Mutational analysis of a minibinder designed against Streptomyces FhaA

The starting design was a 63-residue minibinder whose two helices lay against loops of the FHA domain-containing protein FhaA from Streptomyces. All structures and binding outcomes described here were predicted computationally, not measured.

Target sequence: MPSAPPPGRPGGYGYPQPAGGQQPPAAPAPGGRTRHWIEINGTRHQISHATLVLGRSTEADVRIDDPGVSRRHCEIRTGTPSTIQDLGSTNGIVVDGQHTTRATLRDGSRIVVGSTTVIYRQAEG

Starting binder sequence: NPSEAEINAYYTRMKGNIKREYKEAKESGEASQKELNEIANAYKTAKRQQKRELREYYRRQAQ

Folding the sequences together gives this model.
Amino acid sequence: MPSAPPPGRPGGYGYPQPAGGQQPPAAPAPGGRTRHWIEINGTRHQISHATLVLGRSTEADVRIDDPGVSRRHCEIRTGTPSTIQDLGSTNGIVVDGQHTTRATLRDGSRIVVGSTTVIYRQAEG
Amino acid sequence: NPSEAEINAYYTRMKGNIKREYKEAKESGEASQKELNEIANAYKTAKRQQKRELREYYRRQAQ
Repeated sequence: MPSAPPPGRPGGYGYPQPAGGQQPPAAPAPGGRTRHWIEINGTRHQISHATLVLGRSTEADVRIDDPGVSRRHCEIRTGTPSTIQDLGSTNGIVVDGQHTTRATLRDGSRIVVGSTTVIYRQAEG
Repeated sequence: NPSEAEINAYYTRMKGNIKREYKEAKESGEASQKELNEIANAYKTAKRQQKRELREYYRRQAQ
């Protein structure tokens, strides 16, 4: 039996879709810096430091108002490649349809925490 | 579509975890009132979500 999906909503695991846009990547911008951000419900949250903590707590870098999300749920660390790590959350994380405690991220990676879908994005410039 | 038992099990666990979070934050003496209020609100939200999902479950059963 494969590992069960994380215990998210009843009757639903996070319903991540395979990451993998069919659109060509944007042309690199001058400057050479990779930009990193996440999208939650259409809202962008820039990742301005090496790490970003997602959670329900007022002390998380990005607060997610979802009772199925732990106060400090997971952490995104930017790099080559960027990664995500579960911080001991109650309900775990699902990345691109896979329940895991750690994963690499690429542009368009889908992360499900509780009932919330988070899209990781990166682009040059 | 989840069964009634699956809905109740999910929310019982979620609410229990939130109650534990509240107790631990309050007993630590380090949580701000804003953080304590957030945890209490999360509990209320979980209760409301459970009630809503149970109502929808029963609506589907009546169809």

Binder Met14 in helix 1 and Ala42, Thr45, Ala46 and Gln49 in helix 2 surrounded target Pro67. Binder Glu21 and Glu38 formed salt bridges with target Arg56, while binder Glu35 engaged target Ser57, Thr58 and Arg71. Binder Pro2, Tyr10 and Glu53 met the target's N-terminal segment. Each variant was made from, and compared with, the current lead, initially this design.

Q49M, in helix 2, was predicted to be neutral. Methionine rested against target Pro67 as glutamine had, so exchanging the amide for a nonpolar group added no new partner. The starting design remained the lead.

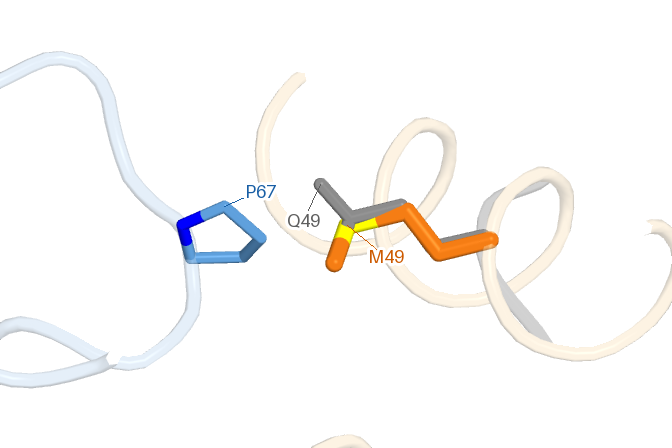
Q49M beside target Pro67, with the old side chain in gray, the new one in orange and target residues in blue. Only one of the repeated predictions is pictured each time, with dashes for its possible hydrogen bonds; the discussion ignores those that don't recur across predictions.

M14Q/N41D/A42D/Q49M ranked higher and became the current lead. In helix 1, Gln14 kept methionine's contacts with target Pro67 and Gly68 and added a hydrogen bond to Asn91. In helix 2, Asp42 gave up alanine's contact with target Pro67 but paired its negative charge with Arg56. Met49 stayed on that proline, and position 41 had no consistent partner before or after. The binder also shifted: its Tyr10 gained hydrogen bonds to target Asp66 and the backbone of Gly68 and Ser115, while its Lys34 lost target Thr58 and its Glu35 lost Ser57. The new polar contacts plausibly helped, but no single mutation could be credited.

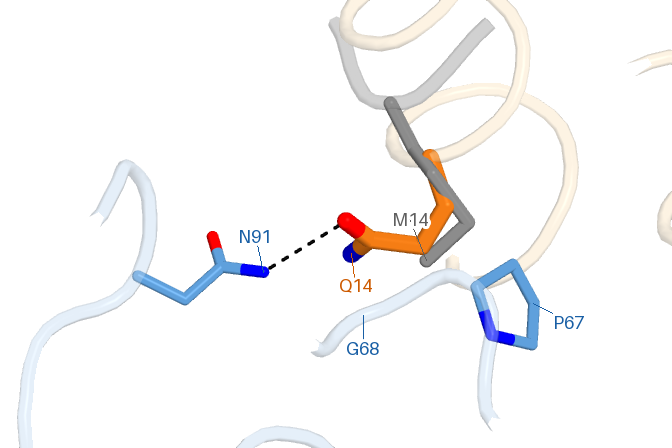
M14Q with target Pro67, Gly68 and Asn91.

Y10F/E38M was predicted to be strongly deleterious, and the binder could no longer be placed reliably. Phenylalanine lacks the hydroxyl available to Tyr10 for its new hydrogen bonds. Methionine removed the carboxylate of helix 2 residue Glu38, which in the lead hydrogen-bonded to target Thr58 and formed a salt bridge with Arg71. Either loss could have been responsible.

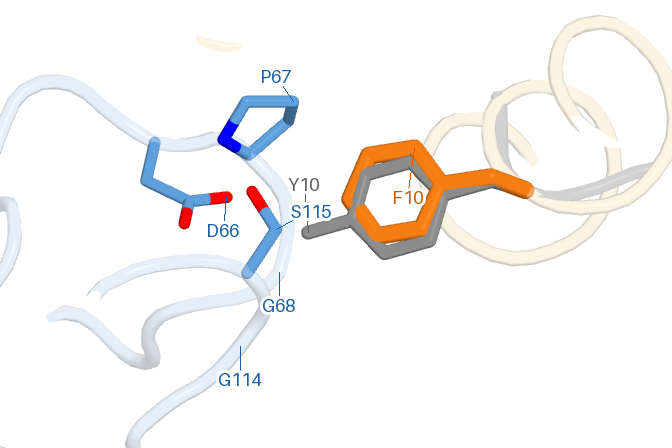
Y10F overlaid on the lead's pose, with target Asp66, Pro67, Gly68, Gly114 and Ser115.

E35T/D42Q/M49E, all in helix 2, ranked far lower and gave no dependable binding mode. Binder Glu35 had only grazed target Arg71, so the other mutations were likelier causes. Gln42 could not supply aspartate's charge to target Arg56, and Glu49 would put a charge where methionine had covered the nonpolar ring of target Pro67.

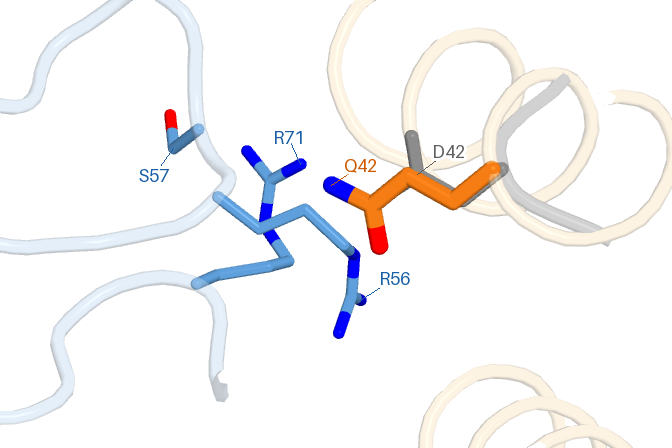
D42Q overlaid on the lead's pose, with target Arg56, Ser57 and Arg71.

N17H/R20S/E38S/M49Y also ranked much lower, with its placement uncertain. In helix 1, Asn17 had only brushed target Thr90 and Asn91, and Arg20 had no lasting contact. Serine at binder position 38 is short and uncharged, and could not reproduce the salt bridge to target Arg71. Tyr49 may also have been too bulky beside target Pro67, although these effects were not separated.

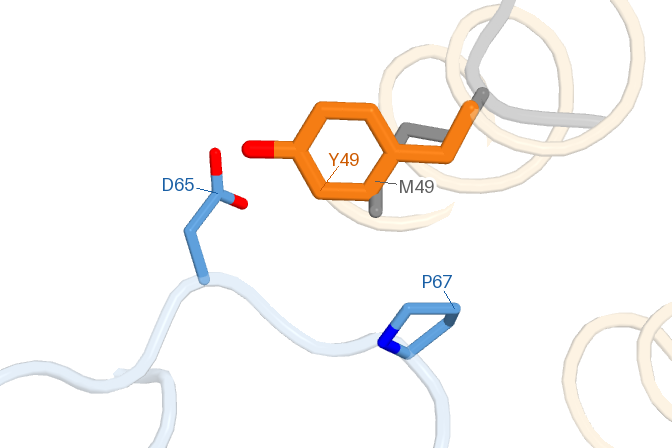
M49Y overlaid on the lead's pose, with target Asp65 and Pro67.

P2M/T45S was predicted to be beneficial and was carried forward. Position 2, in the binder's N-terminal loop, made no persistent contact as either residue, and Ser45 in helix 2 approached target Asp65 as marginally as threonine had. The pose shifted, however, bringing binder Met49 against target Asp65. The gain may have come from this repositioning, since the mutated residues' own contacts did not explain it.

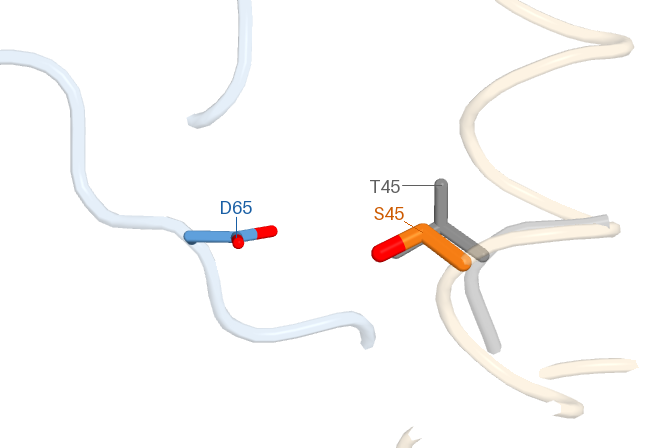
T45S beside target Asp65.

R20Q/E35T/E53K ranked higher and replaced the lead. Positions 20 in helix 1 and 53 in helix 2 had no stable target partner before or after. Glu35 had by now lost its contacts, and threonine there only skimmed target Arg71. These small differences offered no clear reason for the improvement, but the tolerance of Thr35 suggested that it had not caused the earlier result for E35T/D42Q/M49E.

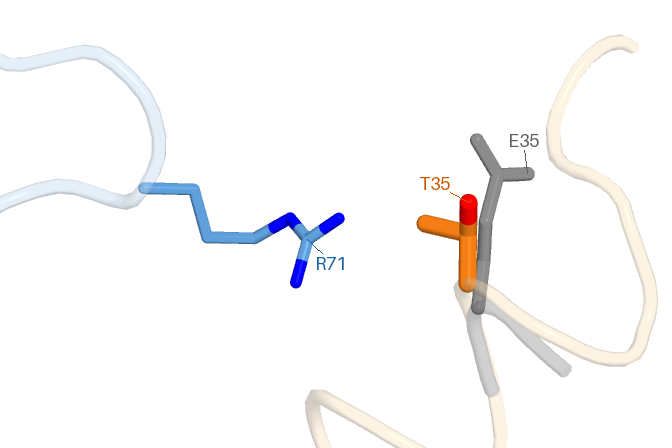
E35T beside target Arg71.

Y10N, in helix 1, ranked far lower, leaving no well-defined complex. Tyrosine had lain against target Gly114 and Ser115 while hydrogen-bonding to Asp66 and the backbone of Gly68 and Ser115. Asparagine can form hydrogen bonds too, but probably lacked the reach and the flat aromatic surface this site needs. This single mutation showed that the prediction depended heavily on position 10.

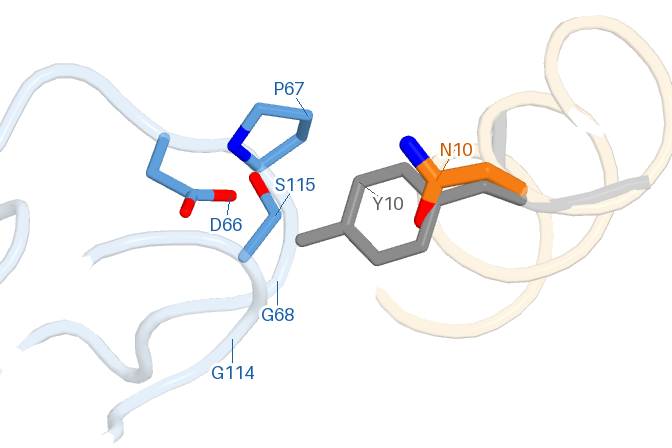
Y10N overlaid on the lead's pose, with target Asp66, Pro67, Gly68, Gly114 and Ser115.

For E38M/I39L, in helix 2, the predicted effect was severely deleterious, and the pose was unresolved. Binder Glu38 had hydrogen-bonded to target Ser57 and Thr58 and paired with Arg71, roles that methionine is poorly suited to fill. Leucine would also reshape the contact that binder Ile39 made with that arginine, though it was the milder chemical change.

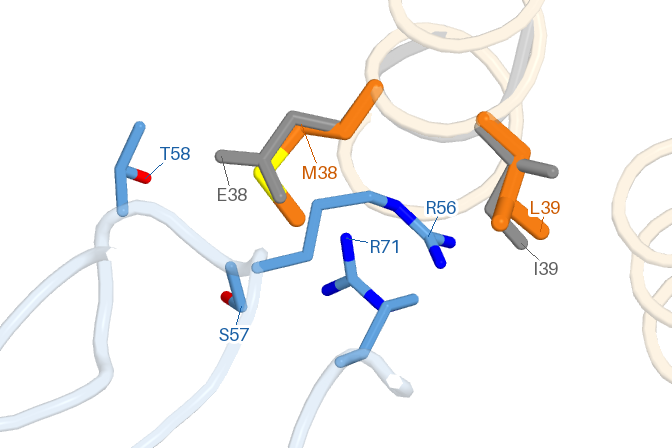
E38M/I39L overlaid on the lead's pose, with target Arg56, Ser57, Thr58 and Arg71.

E38Y ranked far below the lead and could not be positioned with confidence. Tyrosine offers a hydroxyl, but on a bulky, uncharged ring that cannot replace the salt bridge to target Arg71. Changing Glu38 was thus sufficient to disrupt the modelled complex, consistent with a need for negative charge near this arginine.

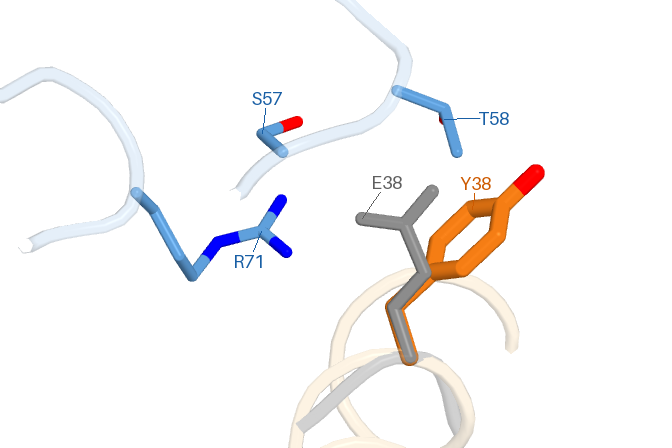
E38Y overlaid on the lead's pose, with target Ser57, Thr58 and Arg71.

K34H, in helix 2, left the ranking essentially unchanged and was not retained. Lysine had formed a salt bridge with target Glu59, whereas histidine only glanced off Thr58. That ion pair therefore appeared dispensable, perhaps because it lay at the edge of the interface, where water weakens such interactions.

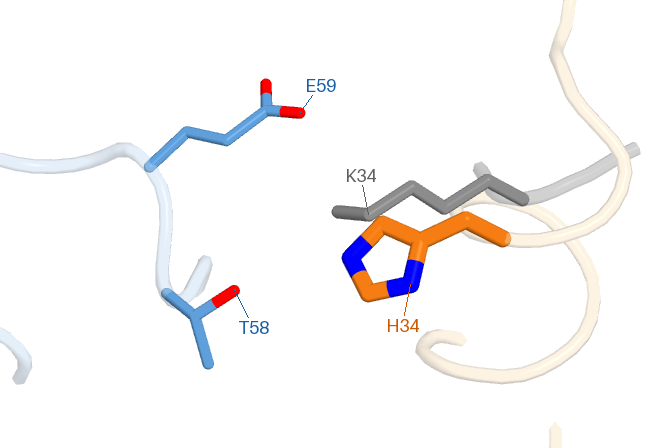
K34H with target Thr58 and Glu59.

Q14S, in helix 1, was predicted to be beneficial and became the current lead. Serine kept the contact with target Pro67 but gave up glutamine's contact with Gly68 and its hydrogen bond to Asn91. These losses did not explain the gain, although a smaller side chain may have let the helix settle more comfortably against the loop. The glutamine's hydrogen bond was evidently not required.

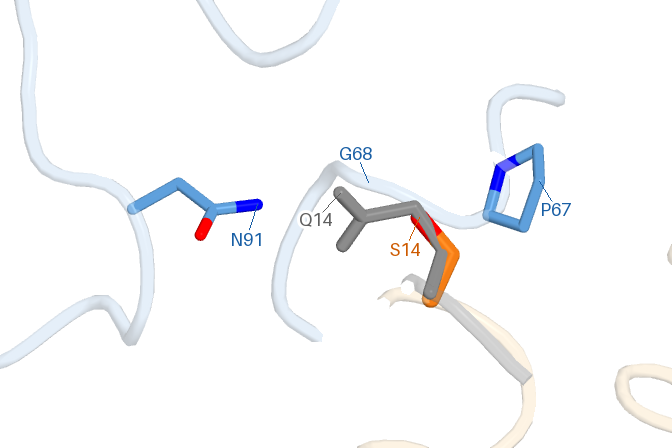
Q14S with target Pro67, Gly68 and Asn91.

M2S/E38D/D42E was predicted to be neutral, so the lead stood. Binder position 2 again had no regular partner. The shorter Asp38 lost its hydrogen bond and salt bridge, retaining only faint contact with target Thr58 and Arg71. Meanwhile, the longer Glu42 formed salt bridges with both target Arg56 and Arg71. One acidic residue appeared to compensate for the other, keeping both arginines paired.

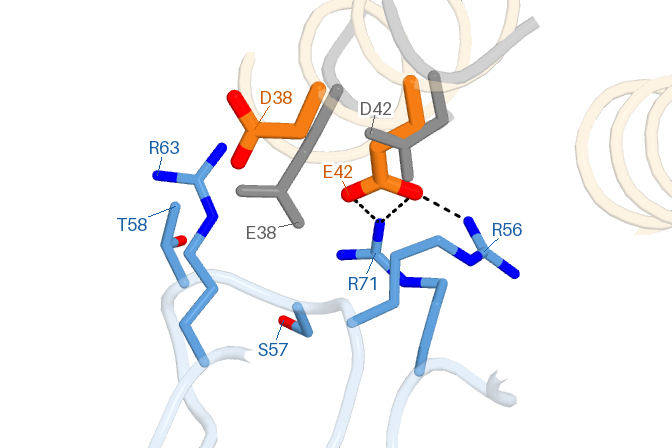
D42E and E38D with target Arg56, Ser57, Thr58, Arg63 and Arg71.

E21I/I39M ranked much lower, with no reliable placement. Isoleucine removed the salt bridge from Glu21 in helix 1 to target Arg56, and a flexible methionine replaced the branched Ile39 that had rested against target Arg71. The lost charge was a plausible cause, but neither mutation was tested alone.

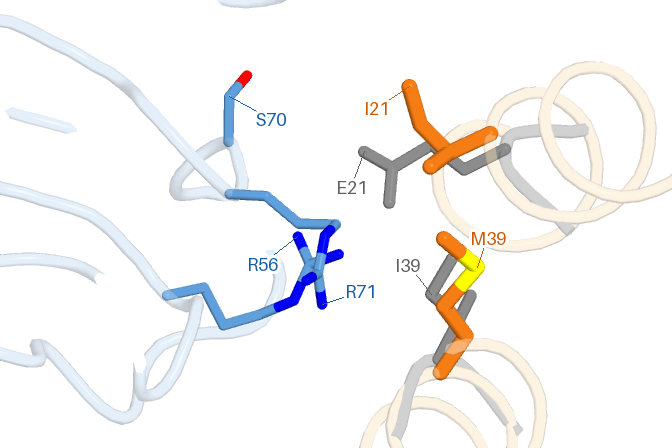
E21I/I39M overlaid on the lead's pose, with target Arg56, Ser70 and Arg71.

S14Q/E21K/E38G/M49E was predicted to be highly deleterious, and its binding mode was indeterminate. Gln14 had been accommodated in earlier leads, but the other mutations all looked unfavorable. Lys21 would bring a positive charge toward target Arg56, Gly38 removed the side chain serving target Thr58 and Arg71, and Glu49 would set an acid beside target Asp65 and Pro67.

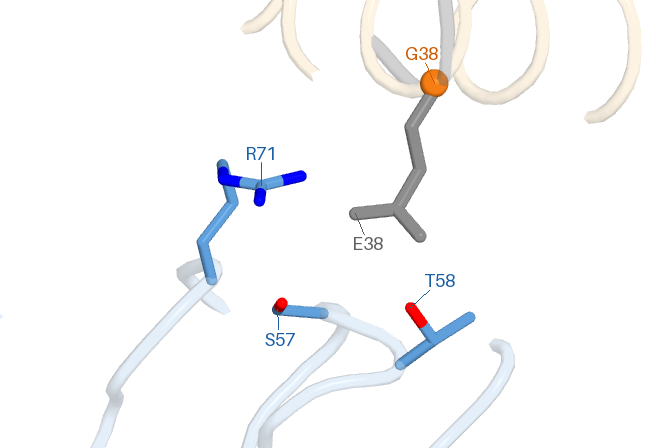
E38G overlaid on the lead's pose, with target Ser57, Thr58 and Arg71.

Y10W/E21Q/D42E ranked far lower and yielded no trustworthy pose. Tryptophan is larger than tyrosine and lacks its hydroxyl, so it probably could not preserve the hydrogen bonds to target Asp66, Gly68 and Ser115. Gln21 removed a charge facing target Arg56. Glu42 was the least likely cause, having been tolerated alongside Asp38.

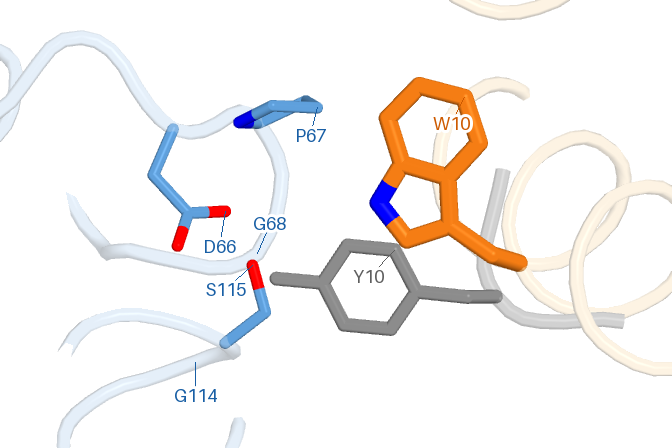
Y10W overlaid on the lead's pose, with target Asp66, Pro67, Gly68, Gly114 and Ser115.

The best design overall was the lead obtained with Q14S, which carried P2M/M14S/R20Q/E35T/N41D/A42D/T45S/Q49M/E53K relative to the start. It ranked far higher than the starting design, and its interface was predicted with confidence.

Final binder sequence: NMSEAEINAYYTRSKGNIKQEYKEAKESGEASQKTLNEIADDYKSAKRMQKRKLREYYRRQAQ

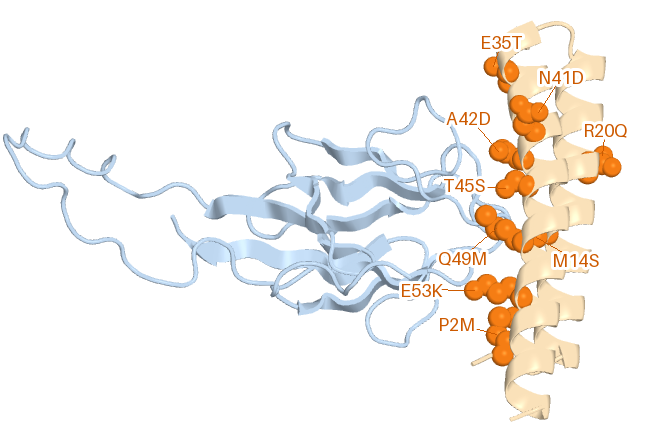
The final complex, with the target in pale blue, the binder in pale orange and side chains that differ from the start as orange spheres.

For this target, the predictions favor tyrosine at binder position 10, where it can hydrogen-bond to target Asp66 and the backbone of Gly68 and Ser115. They also favor acidic side chains facing the target's arginines: Glu21 and Asp42 for Arg56, and Glu38 for Arg71 and Thr58, with Asp38 and Glu42 together an acceptable alternative. Target Pro67 was best covered by uncharged residues, namely binder Tyr11, Ile18, Ala46, Met49 and a small Ser14, which was preferred to glutamine. Binder Ile39 against target Arg71 and binder Arg13, hydrogen-bonded to target Asn91, completed the modelled interface, while binder positions 2, 20, 34, 35 and 53 tolerated change.

The predictions argue most directly against replacing binder Tyr10 or removing the charge at position 38. Loss of the acids at 21 and 42, replacement of Ile39, and glutamate or tyrosine at 49 also appear best avoided, although that evidence came only from combined mutations.